# Fitting a minibinder to an AbiEi family antitoxin

The site on this gammaproteobacterial type IV antitoxin of the AbiEi family posed a mixed chemical problem. Aromatic and aliphatic side chains lay among arginines and polar groups, so a 66-residue minibinder had to cover greasy surface without stranding charges. All structures and binding effects here came from computation, not experiment.

Target: MKARKLDKTLKWLDRQGRYVVSLMQMRTLFPDDAEAALLKGVQRAVKDGTLILLTSGIYLNPAATSNDGKTLEWVARLMRNAPLEYSYISLESALAAYGLISQIPVDRITVMTTGRKGEIKTPYGTVEFTHTSRPLSEVLKSFKYMQQGDVLPMATSQAAIRDLRRTGRNLHLLLDHEELGDE

Starting binder: MDEIKFLLKAKIKVDEEDGLYEAKVEIVDEDGEPYASYELFFTSEEKAEKWARNIVENLKKALKEQ

Every mutation was in the binder, and each step began from the best design so far.

## Step 1: Asp18 to Val, Tyr35 to Ile, Thr43 to Trp, Gln66 to Asn

Asp18 had paired with target Arg15, Tyr35 had rested on target Phe143 and Tyr145, Thr43 on target Leu29 and Pro31, and Gln66 had hydrogen-bonded to target Ser137. In the prediction, the variant looked neither better nor worse than the starting design. Ile35 shifted to target Leu140 and Trp43 reached target Trp12, perhaps offsetting the lost polar bonds at 18 and 66.

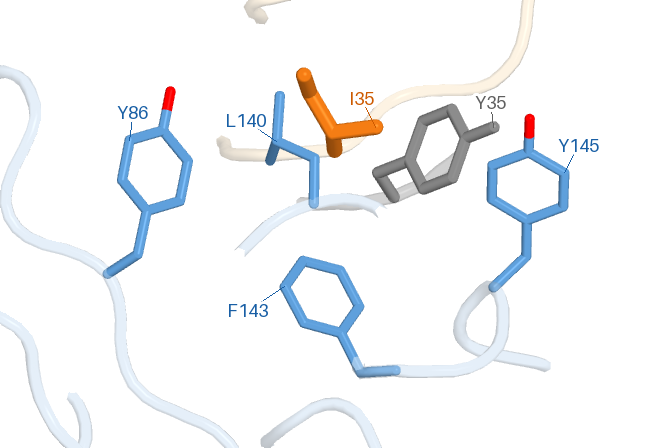
Tyr35 to Ile near target Tyr86, Leu140, Phe143 and Tyr145, with the old side chain gray, the new one orange and the target's residues blue. Only one of the repeated predictions is pictured each time, with dashes for its possible hydrogen bonds; the description keeps to bonds found in a majority of the models.

## Step 2: Glu17 to Asp, Tyr35 to Leu

Glu17, on the first strand, had no lasting partner, while Tyr35, on the third, lay against target Phe143 and Tyr145. With these mutations, the binder was predicted to outperform the starting design, and both were carried forward. The shorter Asp17 hydrogen-bonded to target Trp12 and Gln16, and Leu35 bridged target Leu140 and Tyr145. Either fit could have supplied the gain.

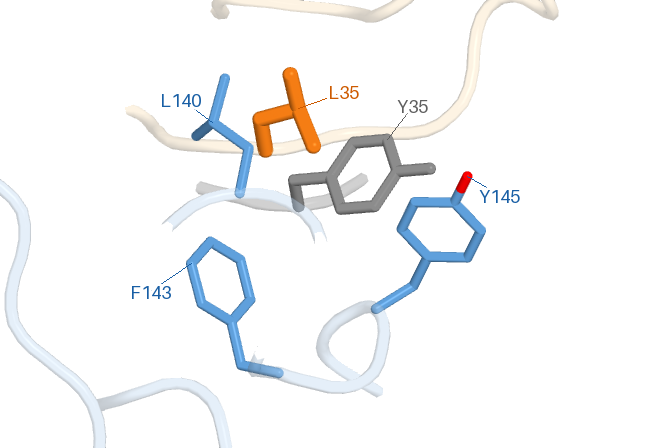
Tyr35 to Leu beside target Leu140, Phe143 and Tyr145.

## Step 3: Pro34 to Val, Ala36 to Phe

Pro34 had grazed target Tyr145, and Ala36 had touched target Tyr86. The modelled complex was likely no different in strength from that of the best design so far, which stood. Phe36 additionally reached target Leu140, so there was apparently room for a ring but little reward.

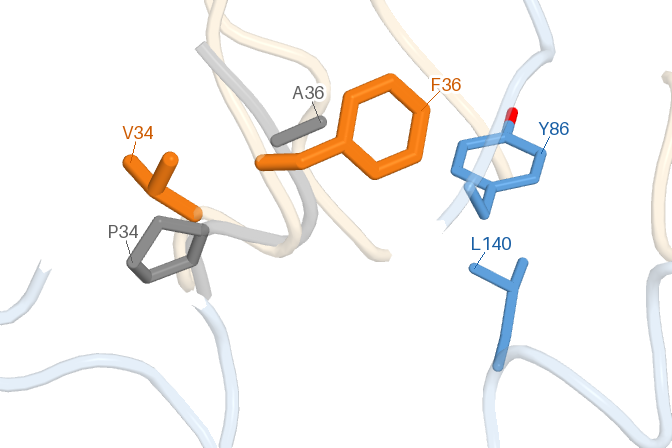
Ala36 to Phe and Pro34 to Val, with target Tyr86 and Leu140.

## Step 4: Asp18 to Met, Glu39 to Asp

Both acids had formed salt bridges, Asp18 with target Arg15 and Glu39 with target Arg18 and Arg77. Binding was expected to stay level, and neither mutation was kept. Asp39 held both arginines, suggesting that charge mattered more than reach. Met18 settled against target Trp12, whose hydrogen bonding passed from binder Asp17 to binder Asp15.

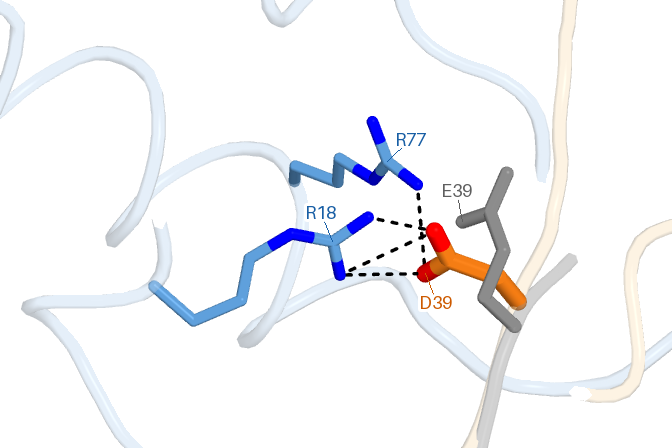
Glu39 to Asp with target Arg18 and Arg77.

## Step 5: Leu20 to Ala, Asp29 to Pro, Phe42 to Ala, Gln66 to Met

Leu20 had covered target Trp12 and Leu29, Asp29 had hydrogen-bonded to target Tyr145, Phe42 had leaned on target Thr28, and Gln66 on target Leu136. The mutations produced far weaker predicted binding and were dropped. Ala20 lost target Leu29, Ala42 only skimmed the surface, and Pro29 gave up the hydrogen bond. Shrinking large hydrophobic side chains probably cost packing, possibly within the binder too.

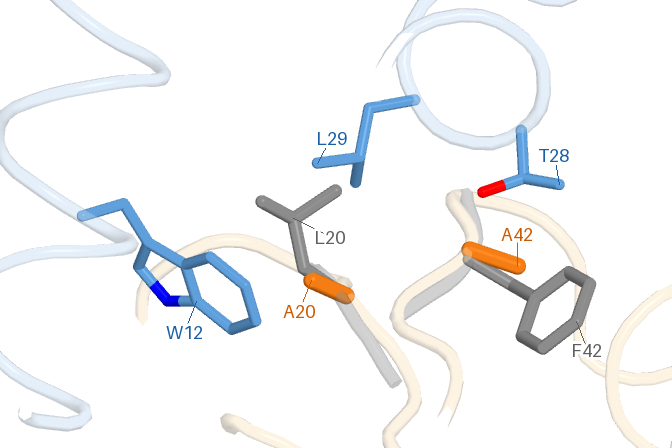
Leu20 to Ala and Phe42 to Ala near target Trp12, Thr28 and Leu29.

## Step 6: Lys24 to Glu, Glu33 to Asn, Ser37 to Ile, Leu40 to Asn

Lys24 had no steady partner, Glu33 had touched target Tyr145, Ser37 had hydrogen-bonded to target Arg77, and Leu40 had spanned target Met24, Gln25 and Thr28. Computed binding was flat, leaving the best design so far unchanged. Asn33 and Asn40 gained hydrogen bonds to target Tyr145 and Thr28, respectively, perhaps compensating for reduced packing at 40 and the bonds lost at 37.

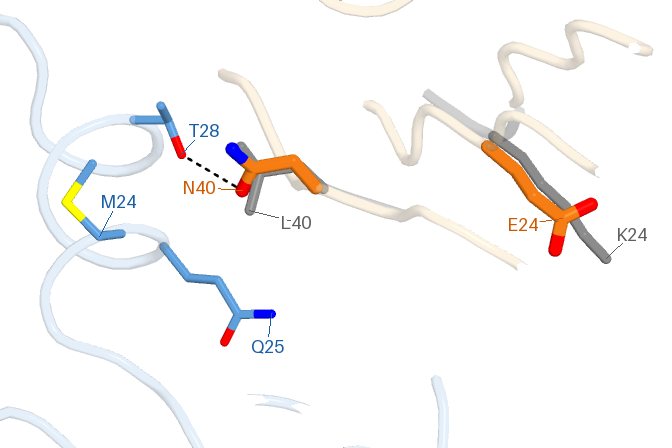
Leu40 to Asn and Lys24 to Glu, with target Met24, Gln25 and Thr28.

## Step 7: Asp18 to Ser, Leu40 to His, Leu59 to Met, Leu63 to Trp

Asp18 had paired with target Arg15, and Leu40 had covered target Met24, Gln25 and Thr28. On the binder's helix, Leu59 had met target Pro83 and Leu84, and Leu63 the latter. The variant looked like a worse binder in the model and was discarded. His40 kept its neighbors, but Met59 made only glancing contact and Trp63 moved to target Leu136. Since other replacements at 18 and 40 had been tolerated, the helix mutations were the likelier cause.

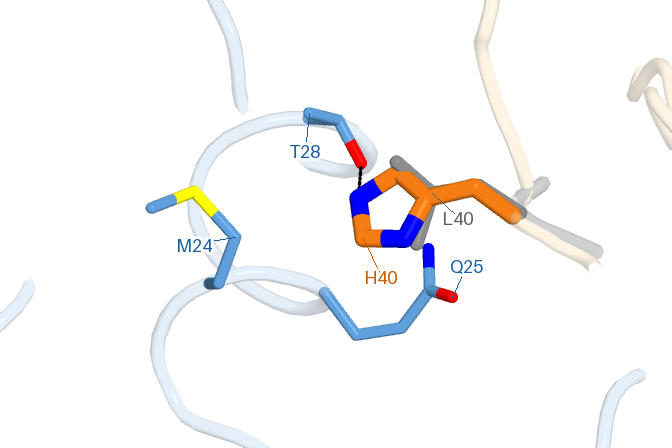
Leu40 to His against target Met24, Gln25 and Thr28.

## Step 8: Asp17 to Glu, Glu33 to Asn, Thr43 to Pro, Asn58 to Lys

Asp17 had bonded to target Trp12 and Gln16. Glu33 had touched target Tyr145, Thr43 target Leu29 and Pro31, and Asn58 target Pro83. This binder was predicted to underperform the best design so far by a wide margin and was set aside. Glu17 made no stable contact, and Pro43 lost target Leu29. Proline may also have distorted the end of the third strand, though no mutation was tested alone.

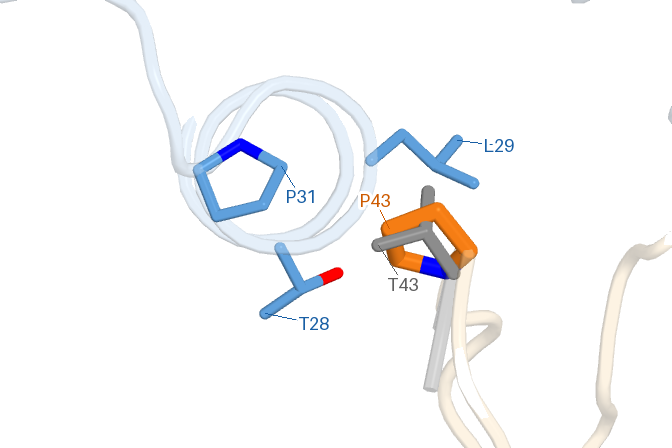
Thr43 to Pro near target Thr28, Leu29 and Pro31.

## Step 9: Ala36 to His, Phe41 to Tyr

Ala36 had touched target Tyr86, while Phe41 had nestled among target Trp12, Leu13, Gln16, Arg18, Gln25 and Leu29. The modelled complex was likely about as tight as before, so neither mutation stayed. His36 hydrogen-bonded to target Asn81. Tyr41 bonded to target Arg18 but lost target Gln16 and a backbone bond to target Gln25, seemingly an even trade.

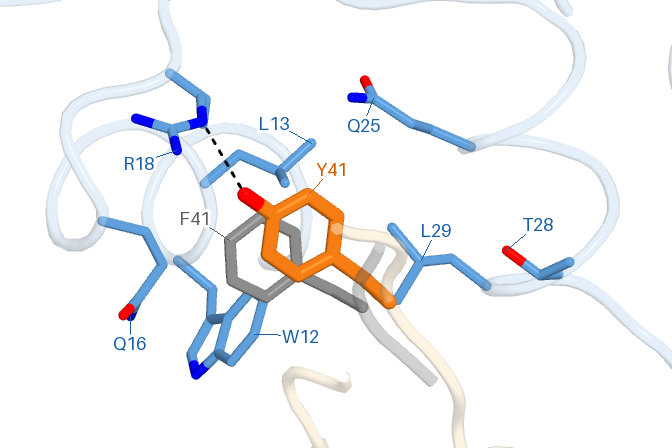
Phe41 to Tyr among target Trp12, Leu13, Gln16, Arg18, Gln25, Thr28 and Leu29.

## Step 10: Asp17 to Leu, Glu39 to Tyr, Phe41 to Asn, Thr43 to Ser

Asp17 had bonded to target Trp12 and Gln16, Glu39 had bridged target Arg18 and Arg77, Phe41 had filled the pocket beside target Leu13, and Thr43 had touched target Leu29 and Pro31. Binding was expected to decrease, and the set was rejected. Tyr39 lay against the arginines without balancing their charge, and Asn41 covered less of the pocket. Both were plausible costs, apparently unmet by Leu17's packing or Ser43's backbone bond.

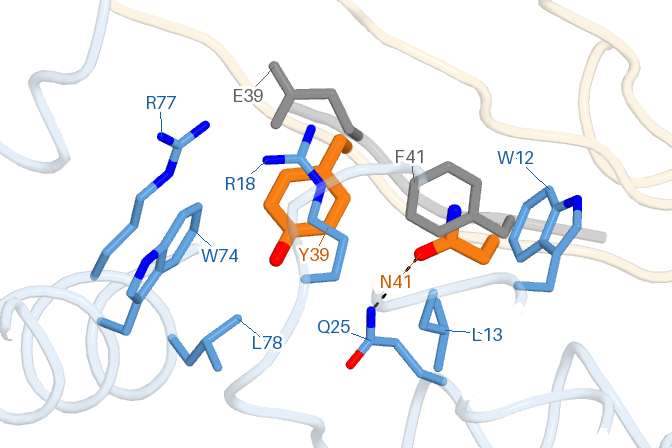
Phe41 to Asn and Glu39 to Tyr, with target Trp12, Leu13, Arg18, Gln25, Trp74, Arg77 and Leu78.

## Step 11: Leu8 to Phe, Ser37 to Ile, Tyr38 to His, Gln66 to Asp

Leu8 had touched target Leu140, Ser37 had bonded to target Arg77, Tyr38 had rested on target Asn81, and Gln66 on target Leu136. Together the mutations produced tighter predicted binding, giving a new best design so far. Phe8 covered target Ser137 and Leu140, Ile37 met target Met146, and His38 hydrogen-bonded to target Asn81 and Tyr86. Asp66 bonded to the backbone of target Leu136 and Ser137, as suits a carboxylate at the start of a helix. Any of these might have helped.

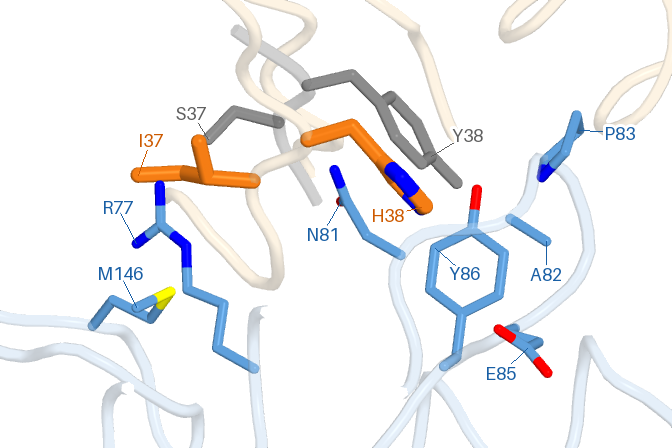
Tyr38 to His and Ser37 to Ile, with target Arg77, Asn81, Ala82, Pro83, Glu85, Tyr86 and Met146.

## Step 12: Glu22 to Ser, Ile37 to Ser, His38 to Phe, Asp66 to Gln

Glu22 had brushed target Arg18, Ile37 had touched target Met146, His38 had bonded to target Asn81 and Tyr86, and Asp66 to target Leu136 and Ser137. Predicted binding was flat, and nothing was adopted. Phe38 lost the hydrogen bonds, while Gln66 still held target Ser137. Of the previous step's mutations only Phe8 remained, hinting that it mattered to that gain.

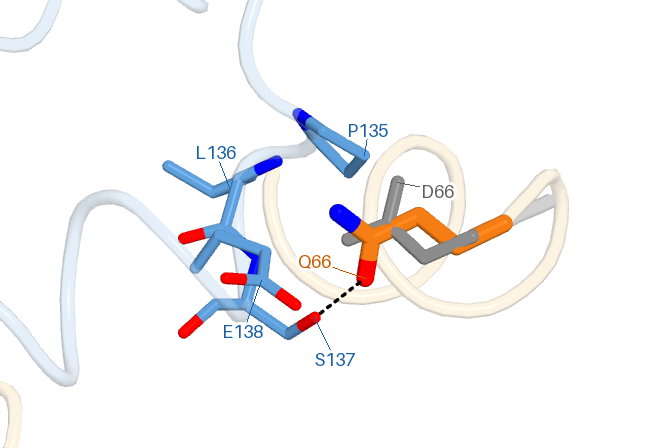
Asp66 to Gln near target Pro135, Leu136, Ser137 and Glu138.

## Step 13: Phe8 to Ile, Ala62 to Pro

Phe8 had covered target Ser137 and Leu140, whereas Ala62 had only skimmed target Leu84 and Leu136. The variant looked like a weaker binder in the prediction and was not kept. Ile8 made just light contact with target Tyr86 and Leu140. Losing the ring may have hurt, but proline could equally have disrupted the binder's helix.

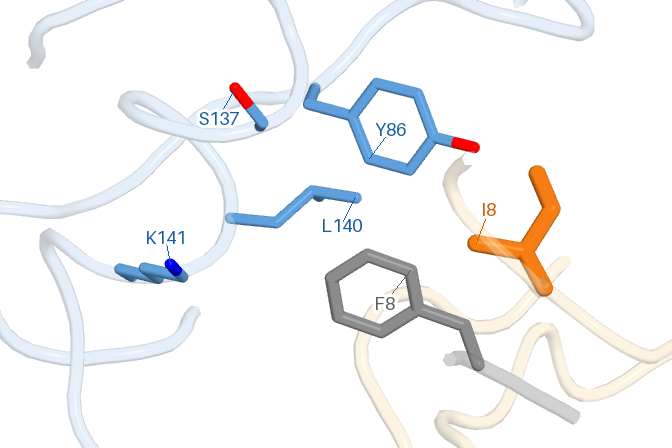
Phe8 to Ile with target Tyr86, Ser137, Leu140 and Lys141.

## Step 14: Glu33 to Arg, Phe41 to Trp, Ile55 to Leu, Leu63 to Lys

Glu33 had touched target Tyr145, Phe41 had occupied the pocket by target Trp12, Ile55 had met target Pro83, and Leu63 target Leu136 and Ser137. The binder was predicted to fall far short of the best design so far, which was retained. Arg33 and Leu55 kept their partners, but Trp41 lost target Gln16 and a backbone bond, and Lys63 left its patch. Tyr41 had suffered the same losses without evident harm, so tryptophan's bulk or lysine's charge seemed likelier explanations.

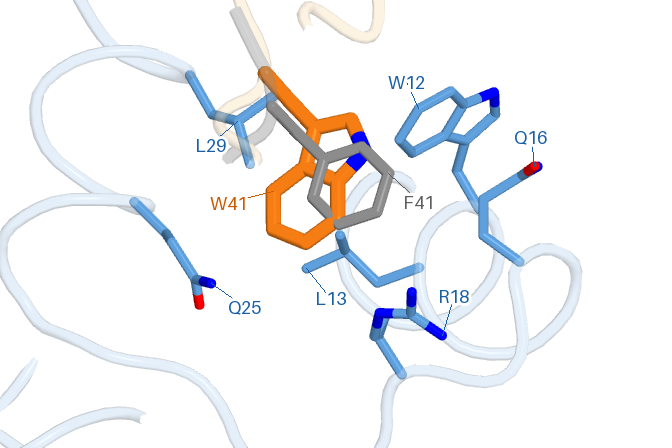
Phe41 to Trp among target Trp12, Leu13, Gln16, Arg18, Gln25 and Leu29.

## Step 15: Pro34 to Val, Leu40 to Asn

Pro34 had shared a backbone hydrogen bond with target Met146, and Leu40 had spanned target Met24, Gln25 and Thr28. The modelled complex was likely no tighter or looser, and the mutations were left behind. Val34 kept the bond and added packing, while Asn40 largely withdrew. As before, both positions seemed tolerant.

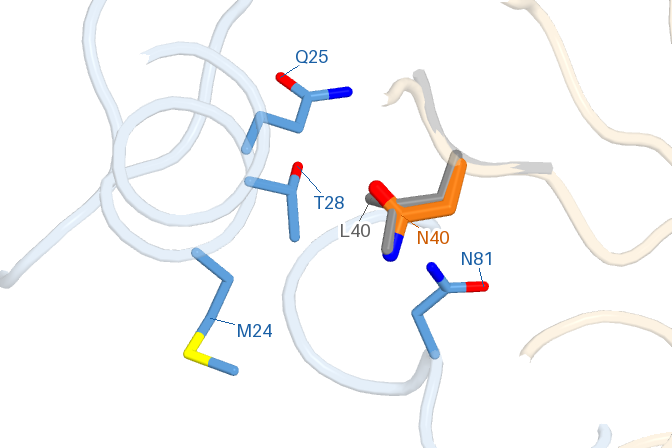
Leu40 to Asn near target Met24, Gln25, Thr28 and Asn81.

## What the target wanted

The best design overall came from step 11 and was predicted to bind far better than the start. It carried Phe8, Asp17, Leu35, Ile37, His38 and Asp66.

Final binder: MDEIKFLFKAKIKVDEDDGLYEAKVEIVDEDGEPLAIHELFFTSEEKAEKWARNIVENLKKALKED

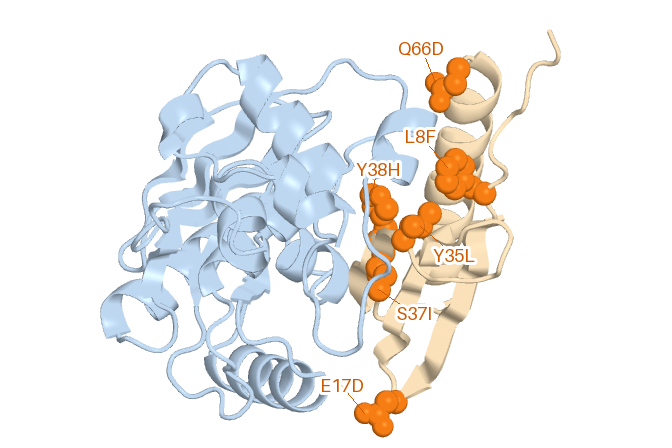
The whole final complex, with the target pale blue, the binder pale orange and side chains that differ from the start as orange spheres.

The predictions favored an interface built on the binder's third strand, with Phe or Tyr at 41 in the pocket by target Trp12, an acid at 39 between target Arg18 and Arg77, and Leu35 against target Phe143 and Tyr145. Around it, they favored a ring at 8 over target Leu140, a short acid at 17 near target Trp12, large hydrophobic residues at 20 and 42, and leucines at 59 and 63. Positions 34, 36, 37, 38, 40 and 66 allowed more latitude.

Because mutations came in groups, the warnings remained inferences. The predictions argued against proline at 43 or 62, alanine at 20 and 42, Asn or Trp at 41, losing the charge at 39, and bulk or charge at 63.